# Worked Problems in Binding a Bacillaceae HPr Protein

## The Two Sequences and the Site

The target is an HPr family phosphocarrier protein from Bacillaceae; the binder is an antibody Fv, made of a VH and a VL chain. All structures and binding outcomes here are computed from modelled complexes, not measured.

Target: MILERFTVTDKMGIHARPATKLVQTANKFTSNIYLGFGETQVNMKSITGIMTLGIAEGMNIEVMTEGEDEREAFQTLCELIEKECIGISSKAIS

Starting binder: VH: EVQLQQSGPELVKPGASVKVSCKASGYTSNLLFVYWVKQNHGESLEWIAYISLENGKAFYNQKFQGKATVTLDKSSSTAFMHLNSLTSEDSAVYYCARIGFSRIFWGQGTLVTVSA VL: QAVVTQESALTTSPGETVTLTCRSSTGAVTSGYFVNWVQEKPDHLFSGLIGVTDRRLPGVPARFSGSLTGDKAVLTITGAQTEDEAIYFCALHYSRNMVFGGGTKLTVL

Computed backbone of the complex, before any changes:
Amino acid sequence: MILERFTVTDKMGIHARPATKLVQTANKFTSNIYLGFGETQVNMKSITGIMTLGIAEGMNIEVMTEGEDEREAFQTLCELIEKECIGISSKAIS
Amino acid sequence: EVQLQQSGPELVKPGASVKVSCKASGYTSNLLFVYWVKQNHGESLEWIAYISLENGKAFYNQKFQGKATVTLDKSSSTAFMHLNSLTSEDSAVYYCARIGFSRIFWGQGTLVTVSA
Amino acid sequence: QAVVTQESALTTSPGETVTLTCRSSTGAVTSGYFVNWVQEKPDHLFSGLIGVTDRRLPGVPARFSGSLTGDKAVLTITGAQTEDEAIYFCALHYSRNMVFGGGTKLTVL
Repeated sequence: MILERFTVTDKMGIHARPATKLVQTANKFTSNIYLGFGETQVNMKSITGIMTLGIAEGMNIEVMTEGEDEREAFQTLCELIEKECIGISSKAIS
Repeated sequence: EVQLQQSGPELVKPGASVKVSCKASGYTSNLLFVYWVKQNHGESLEWIAYISLENGKAFYNQKFQGKATVTLDKSSSTAFMHLNSLTSEDSAVYYCARIGFSRIFWGQGTLVTVSA
Repeated sequence: QAVVTQESALTTSPGETVTLTCRSSTGAVTSGYFVNWVQEKPDHLFSGLIGVTDRRLPGVPARFSGSLTGDKAVLTITGAQTEDEAIYFCALHYSRNMVFGGGTKLTVL
């Protein structure tokens, strides 16, 4: 399993458009993919799961990938989050 | 609150197999994995395997490949670890733990004694 | 396989701040690790303390905190109490490798 932390930069938070992109991308992989927020986590392959969290700009989230293709899933999701301006990594600049 | 109840102690002969159970009770949401852990006489801990509560897929410490098999019965909220071809070096206390991002629960342990 | 190193023993006094460290032989413990801290009390009673590096679990006293400092995971007990006398394990999970530290025996005198 591989973990990454992001600060949400989308002004509307993780609303329907970024949530749809996350779900579509996550469903390309066989790994389990989780979005952590506060005291809970949800399956990133579920649009309903993501939308119920109500994640706003400036909030911190965790992304975790776990499975046989976890590394490929992790790289693709991190690139998507940054490219689409959904968030920026909270760890050191890579 | 989650409680993990493991099966009772096992006293077995070399070459036998054992199956350790780990039943969860209480509110189990936001738990992602079941981990299996061996505690040796020197009180060191070794990870054996974990199994995903999402899809039942397991991953093993290479050291325990072929020794341990872990499975999950979702309908009973019970995880299992099967140890085969036991030797005296397998005598230990074995733990299950259920882990999520902000929830961690440990079972009480199961003593396995392999007596020649 | 990675070796995870902790202090074998530490002694402190009630009210003092004590820091336990957790280091990997394969490199820095980064934010990419799933880091847990576990307390073992007498008769093999294991309780989770910290998940995801710094997330204090429900019911864990506020004096316990987790962090990454330099290349290592750290458990800090701010204002130690006599009931904190225990063995503390870190568990590091990255990719398909999970390794426990050797455990730190904390004595509170």

Residues are numbered sequentially along each chain shown. In the starting model, VH covers target strand residues including Asn32, Tyr34, Gln41 and Met64. VL runs beside the target's first strand, Met1 to Arg5, and reaches Glu68 and Glu70.

## Around Met1 and the Central Strands

Problem 1. Does the H93R variant, edited in VL, lose predicted affinity for the target?

Solution. Yes, affinity is predicted to be lost. His93, in CDR-L3, packs on target Met1, and Arg93 still does. Elsewhere, VL Ser95 loses its hydrogen bond to Glu70, VL Gly32 its backbone pairing with Leu3, and VH Asn30 its bond to Thr40. Perhaps the longer, charged side chain fits less comfortably beside Met1. The parent sequence stays.

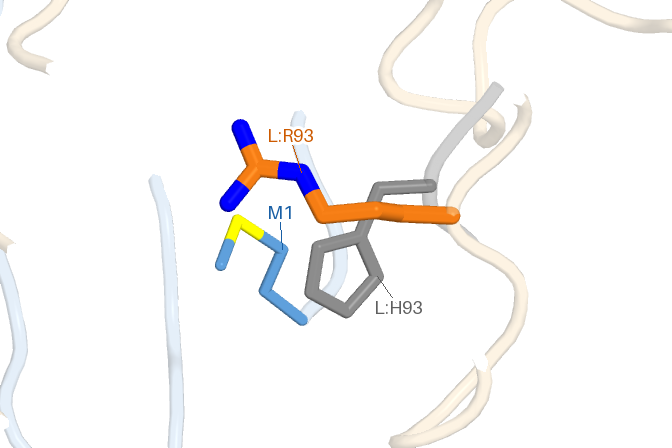
VL H93R, drawn with target Met1: old side chain gray, new one orange, target residues blue. Only one of the repeated predictions is pictured each time, with dashes for its possible hydrogen bonds; the description keeps to bonds found in a majority of the models.

Problem 2. Suppose someone swapped in L32F and N55R in VH, with F34H in VL. Would that be an upgrade for predicted binding?

Solution. No, a large downgrade: the model no longer settles on a reliable pose. In the parent sequence, VH Leu32 packs on Tyr34 and Gln41, VH Asn55 only grazes Asn32, and VL Phe34 packs on Met1 and Met64. Polar His34 may suit those methionines less well, but three edits arrive together and none can be singled out. The parent sequence stays.

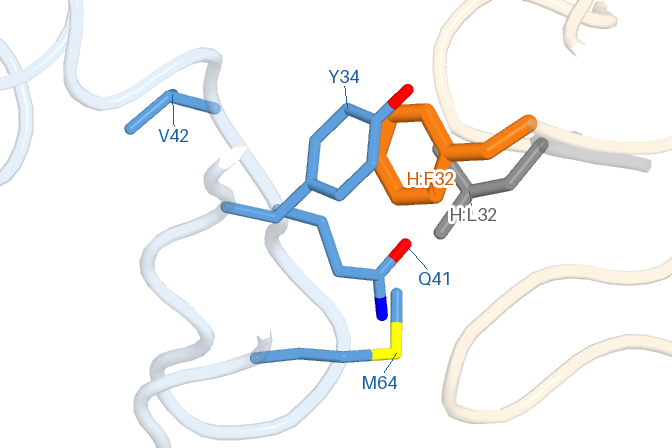
VH L32F, drawn with target Tyr34, Gln41, Val42 and Met64.

Problem 3. Does the VL G32R variant still hold onto the target as well as before, by prediction?

Solution. Yes, and even better. Gly32, in CDR-L1, pairs backbone to backbone with target Leu3. Arg32 keeps that pairing, forms a salt bridge with Glu4 and packs on Phe74. VL Tyr94 also gains contact with Ile2, while Ser95 loses its bond to Glu70. The likely benefit is a positive charge meeting acidic Glu4. G32R enters the parent sequence.

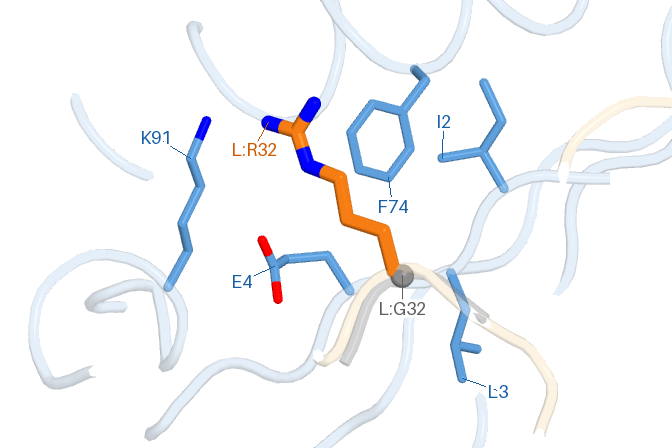
VL G32R, drawn with target Ile2, Leu3, Glu4, Phe74 and Lys91.

Problem 4. Does the variant with Y50F and F101Y in VH and S31A in VL lose predicted affinity?

Solution. Yes, heavily, with no dependable pose. Before the edits, VH Tyr50 packs on and hydrogen-bonds to Glu66, and VL Ser31 hydrogen-bonds to Glu4. VH Phe101 packs on Leu3, Gly36, Gln41, Glu62 and Met64, and its backbone bonds to Gln41. Y50F and S31A each remove a hydroxyl, which may cost polar contact with those glutamates, but the three edits are not separated. The parent sequence stays.

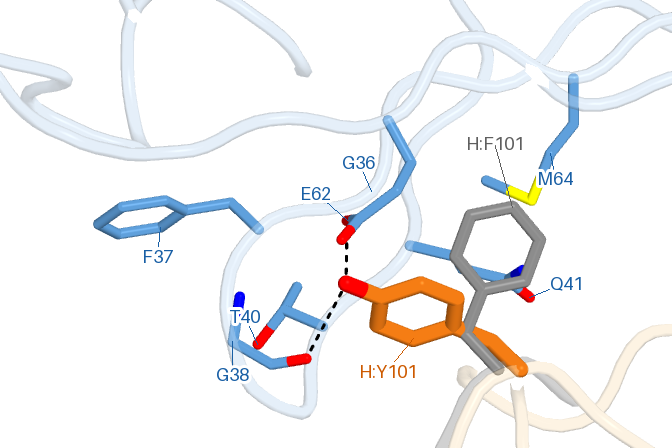
VH F101Y, drawn with target Gly36, Phe37, Gly38, Thr40, Gln41, Glu62 and Met64.

Problem 5. Suppose someone swapped in L32D and F33Q, both in VH CDR-H1. Would that be an upgrade for predicted binding?

Solution. No, a large downgrade; again the modelled pose cannot be trusted. Leu32 packs on Tyr34 and Gln41, and Phe33 on Met1, Met64 and Glu66. Asp and Gln are probably too polar to replace that greasy packing, though the pair was tried only together. The parent sequence stays.

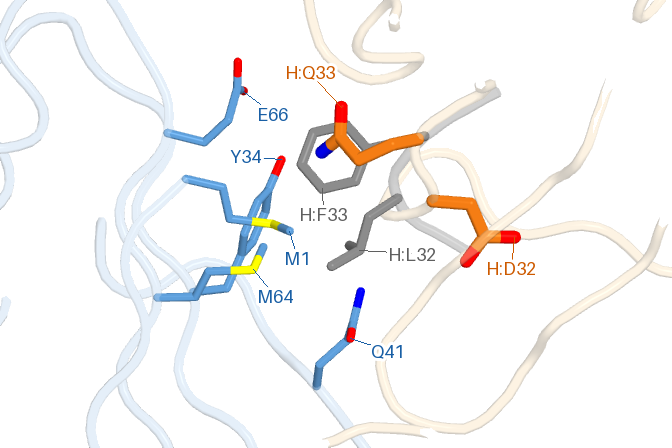
VH F33Q and L32D, drawn with target Met1, Tyr34, Gln41, Met64 and Glu66.

## The Glu66 Edge, CDR-L1 and CDR-L2

Problem 6. Does the VH F59H variant still hold onto the target as well as before, by prediction?

Solution. Yes, about as well. Phe59, in CDR-H2, makes only light contact with Glu66 and Gly67; His59 hydrogen-bonds to Glu66. Meanwhile the VL Arg96 side chain loses its bond to the backbone of Glu68. The gain and loss may offset each other. The parent sequence keeps Phe59.

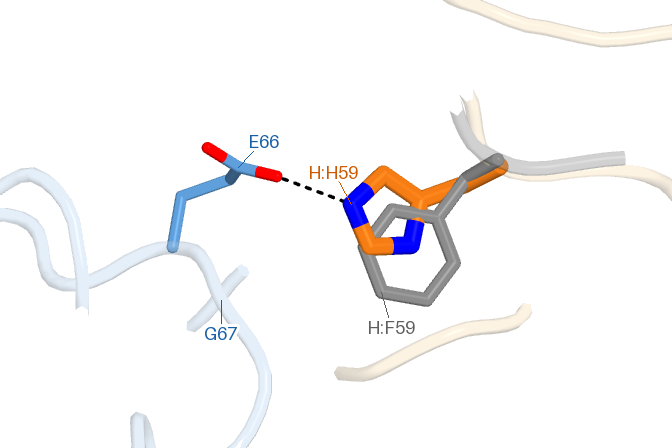
VH F59H, drawn with target Glu66 and Gly67.

Problem 7. Does the variant joining F59H in VH to S31T in VL lose predicted affinity?

Solution. No, affinity is roughly preserved. His59 again bonds to Glu66, and Arg96 again loses Glu68. Ser31 hydrogen-bonds to Glu4; Thr31 keeps that bond and packs on Ile93. Thr's extra methyl probably adds only a little contact. The parent sequence stays, with neither edit.

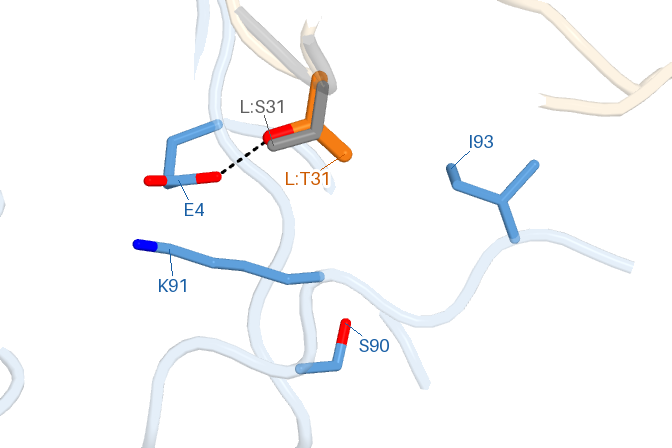
VL S31T, drawn with target Glu4, Ser90, Lys91 and Ile93.

Problem 8. Suppose someone swapped in F59H in VH with S31T and R55K in VL. Would that be an upgrade for predicted binding?

Solution. Yes, an upgrade. His59 and Thr31 keep their bonds to Glu66 and Glu4, with Thr31 now packing on Lys91. Arg55 and Lys55 both bond to the Gly38 backbone, bridge to Glu62 and sit near like-charged Arg5; Lys55 also packs on Glu62. VH Phe101 gains Tyr34. Since the other two edits alone changed little, R55K appears to make the difference in their company, though the contacts barely explain why. All three enter the parent sequence.

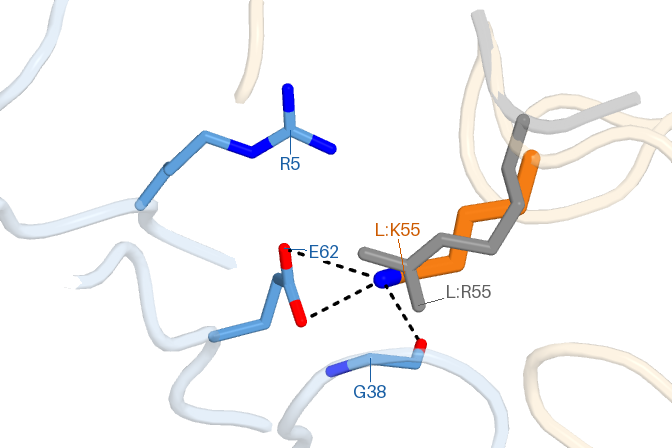
VL R55K, drawn with target Arg5, Gly38 and Glu62.

Problem 9. Does the variant with F33V and S52D in VH still hold onto the target as well as before, by prediction?

Solution. No, it holds on far less well, and no pose stands out. Phe33 packs on Met1, Met64 and Glu66, while Ser52 hydrogen-bonds to Asn32. Smaller Val33 would likely fill less of the space by the methionines, but S52D may share the blame. The parent sequence stays.

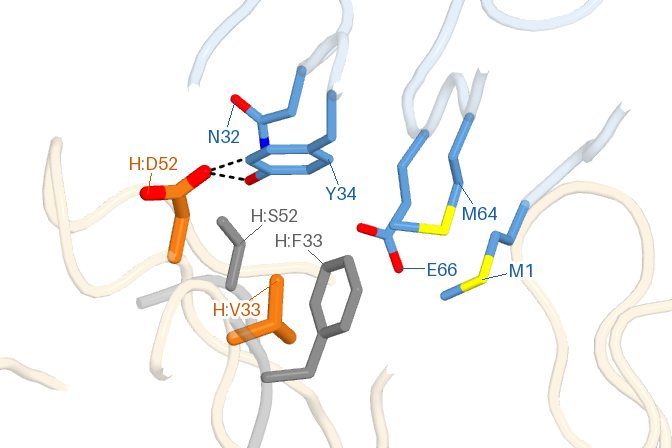
VH F33V and S52D, drawn with target Met1, Asn32, Tyr34, Met64 and Glu66.

Problem 10. Does the variant with S102G in VH and K55R in VL lose predicted affinity?

Solution. Yes, affinity is predicted to be lost. Ser102, in CDR-H3, packs on Glu39; Gly102, lacking a side chain, presumably offers less to touch. Arg55 retains the Gly38 bond and Glu62 bridge but packs on Gly38 instead of Glu62. Phe101 loses Tyr34 and VL Arg32 loses Ile2, while VL Val52 gains Glu62. The two edits' shares are unknown. The parent sequence stays.

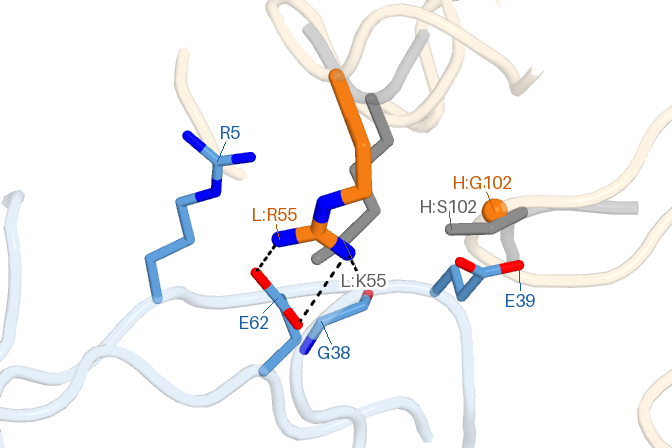
VL K55R and VH S102G, drawn with target Arg5, Gly38, Glu39 and Glu62.

Problem 11. Suppose someone swapped in E54Q and F101H in VH, with R32W in VL. Would that be an upgrade for predicted binding?

Solution. No, a large downgrade. Glu54 leaves Asn32 and Asn43, and Gln54 packs on Tyr34. His101 gains bonds to Glu62 and the Gly38 backbone but loses Tyr34 and Gln41, including the backbone bond. Trp32 still packs on Phe74 but loses Ile2, the Leu3 pairing and the Glu4 salt bridge. Uncharged Trp cannot replace that bridge, a plausible part of the cost, though not an isolated one. The parent sequence stays.

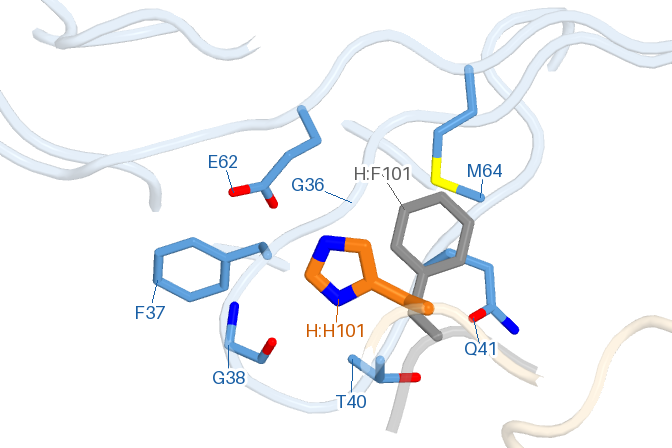
VH F101H, drawn with target Gly36, Phe37, Gly38, Thr40, Gln41, Glu62 and Met64.

## CDR-L3 and the Neighbouring Loops

Problem 12. Does the variant with F34Y, P58K and S95R in VL still hold onto the target as well as before, by prediction?

Solution. Yes, about as well. Tyr34 packs on Met1 as Phe34 does. Pro58 grazes Glu39; Lys58 finds no lasting contact. Arg95 keeps Ser95's backbone pairing with Met1, packs on Ile2 and Arg71, and bridges to Glu70. VH Ser102 gains a bond to the Glu39 backbone. Repulsion between Arg95 and Arg71 may offset the attraction to Glu70. The parent sequence stays.

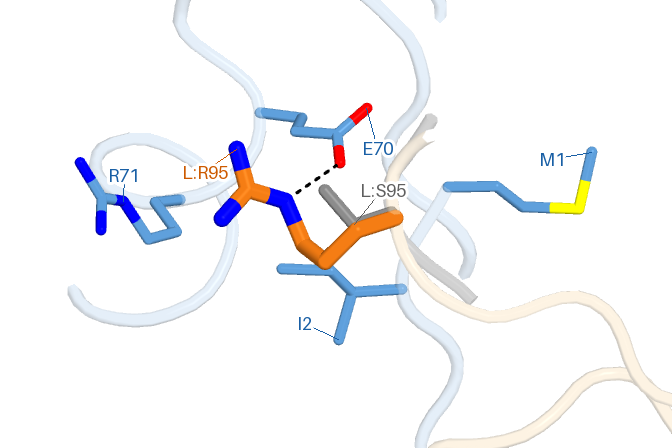
VL S95R, drawn with target Met1, Ile2, Glu70 and Arg71.

Problem 13. Does the variant with Y50H in VH and S95T in VL lose predicted affinity?

Solution. No, it gains affinity in the prediction. His50 keeps Tyr50's hydrogen bond to Glu66 but not its packing. Thr95 keeps the backbone pairing with Met1 and adds packing on Ile2, where its methyl probably suits a greasy neighbour. The edits were not tested apart. Both enter the parent sequence.

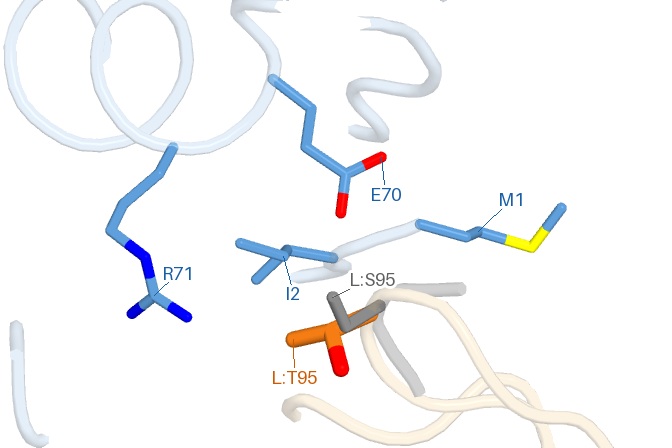
VL S95T, drawn with target Met1, Ile2, Glu70 and Arg71.

Problem 14. Suppose someone swapped in N55V in VH with T31V and R32W in VL. Would that be an upgrade for predicted binding?

Solution. No, a large downgrade. Val55 grazes Asn32 just as Asn55 does. Val31 loses Thr31's bond to Glu4, and Trp32 loses every contact Arg32 had: Ile2, Leu3, Glu4 and Phe74. VL Phe34, His93 and Thr95 also lose Met64, Met1 and Ile2 respectively. Neither Val nor Trp offers the charge Arg32 presents to Glu4, which may matter here, but the edits came together. The parent sequence stays.

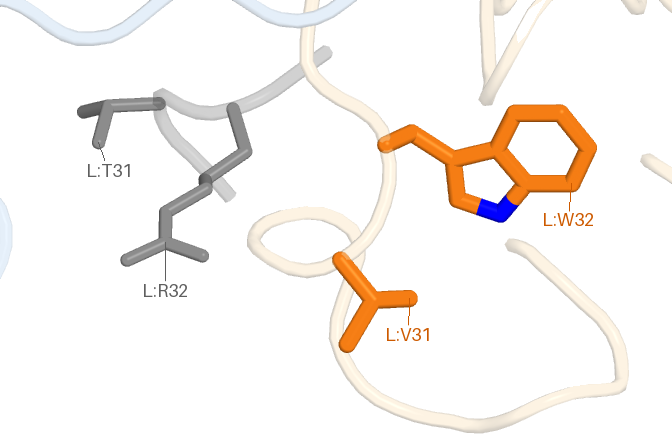
VL R32W and T31V, with the old binder laid onto the new pose; no target residue is close enough to be drawn.

Problem 15. Does the VH H59K variant still hold onto the target as well as before, by prediction?

Solution. Yes, about as well. His59 hydrogen-bonds to Glu66. Lys59 instead bridges to Glu70, bonds to the Gly67 backbone and packs on Gly67. One set of polar contacts seems to stand in for another. The parent sequence keeps His59.

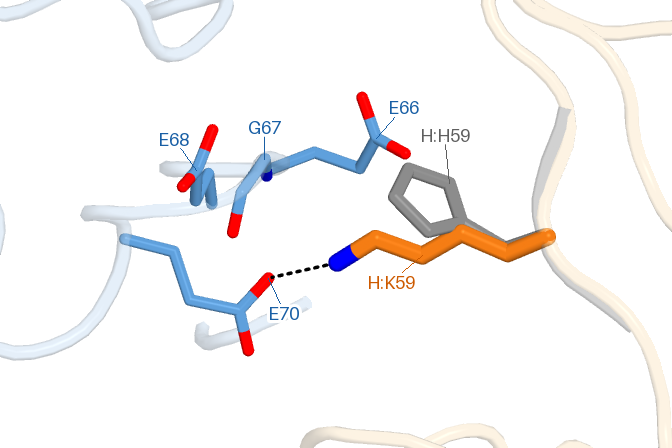
VH H59K, drawn with target Glu66, Gly67, Glu68 and Glu70.

## The Final Sequence

The best design overall is the parent sequence left standing, predicted to bind far better than the start. It carries Y50H and F59H in VH, and S31T, G32R, R55K and S95T in VL.

Final binder: VH: EVQLQQSGPELVKPGASVKVSCKASGYTSNLLFVYWVKQNHGESLEWIAHISLENGKAHYNQKFQGKATVTLDKSSSTAFMHLNSLTSEDSAVYYCARIGFSRIFWGQGTLVTVSA VL: QAVVTQESALTTSPGETVTLTCRSSTGAVTTRYFVNWVQEKPDHLFSGLIGVTDKRLPGVPARFSGSLTGDKAVLTITGAQTEDEAIYFCALHYTRNMVFGGGTKLTVL

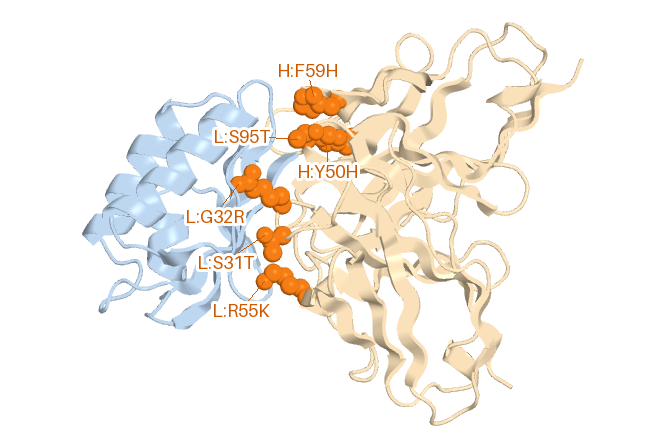
The whole final complex, target pale blue and binder pale orange, with side chains that differ from the start as orange spheres.

## What This Target Wants

The predictions favor a positive charge at VL position 32, where Arg meets Glu4 and packs on Phe74; this is the clearest lesson, because G32R was tried alone. Trp there appeared only in poor company. At VL 55, Lys is favored over Arg near Glu62, though the contacts differ little. At VL 95, small Thr beside Ile2 looks promising, but it arrived with Y50H.

In VH, the predictions favor keeping Leu32, Phe33 and Phe101 against the target's Tyr34, Met1, Met64 and Gln41. Every variant altering them fared far worse, always with other edits present. VH 59 is tolerant: Phe, His and Lys come out about equal. Near Glu66, His at VH 50 is acceptable alongside Thr95.

What to avoid, with due doubt, is polar replacement of the greasy CDR-H1 residues, loss of the polar group at VL 31 that reaches Glu4, and Arg at VL 93 beside Met1, the only one of these tested alone.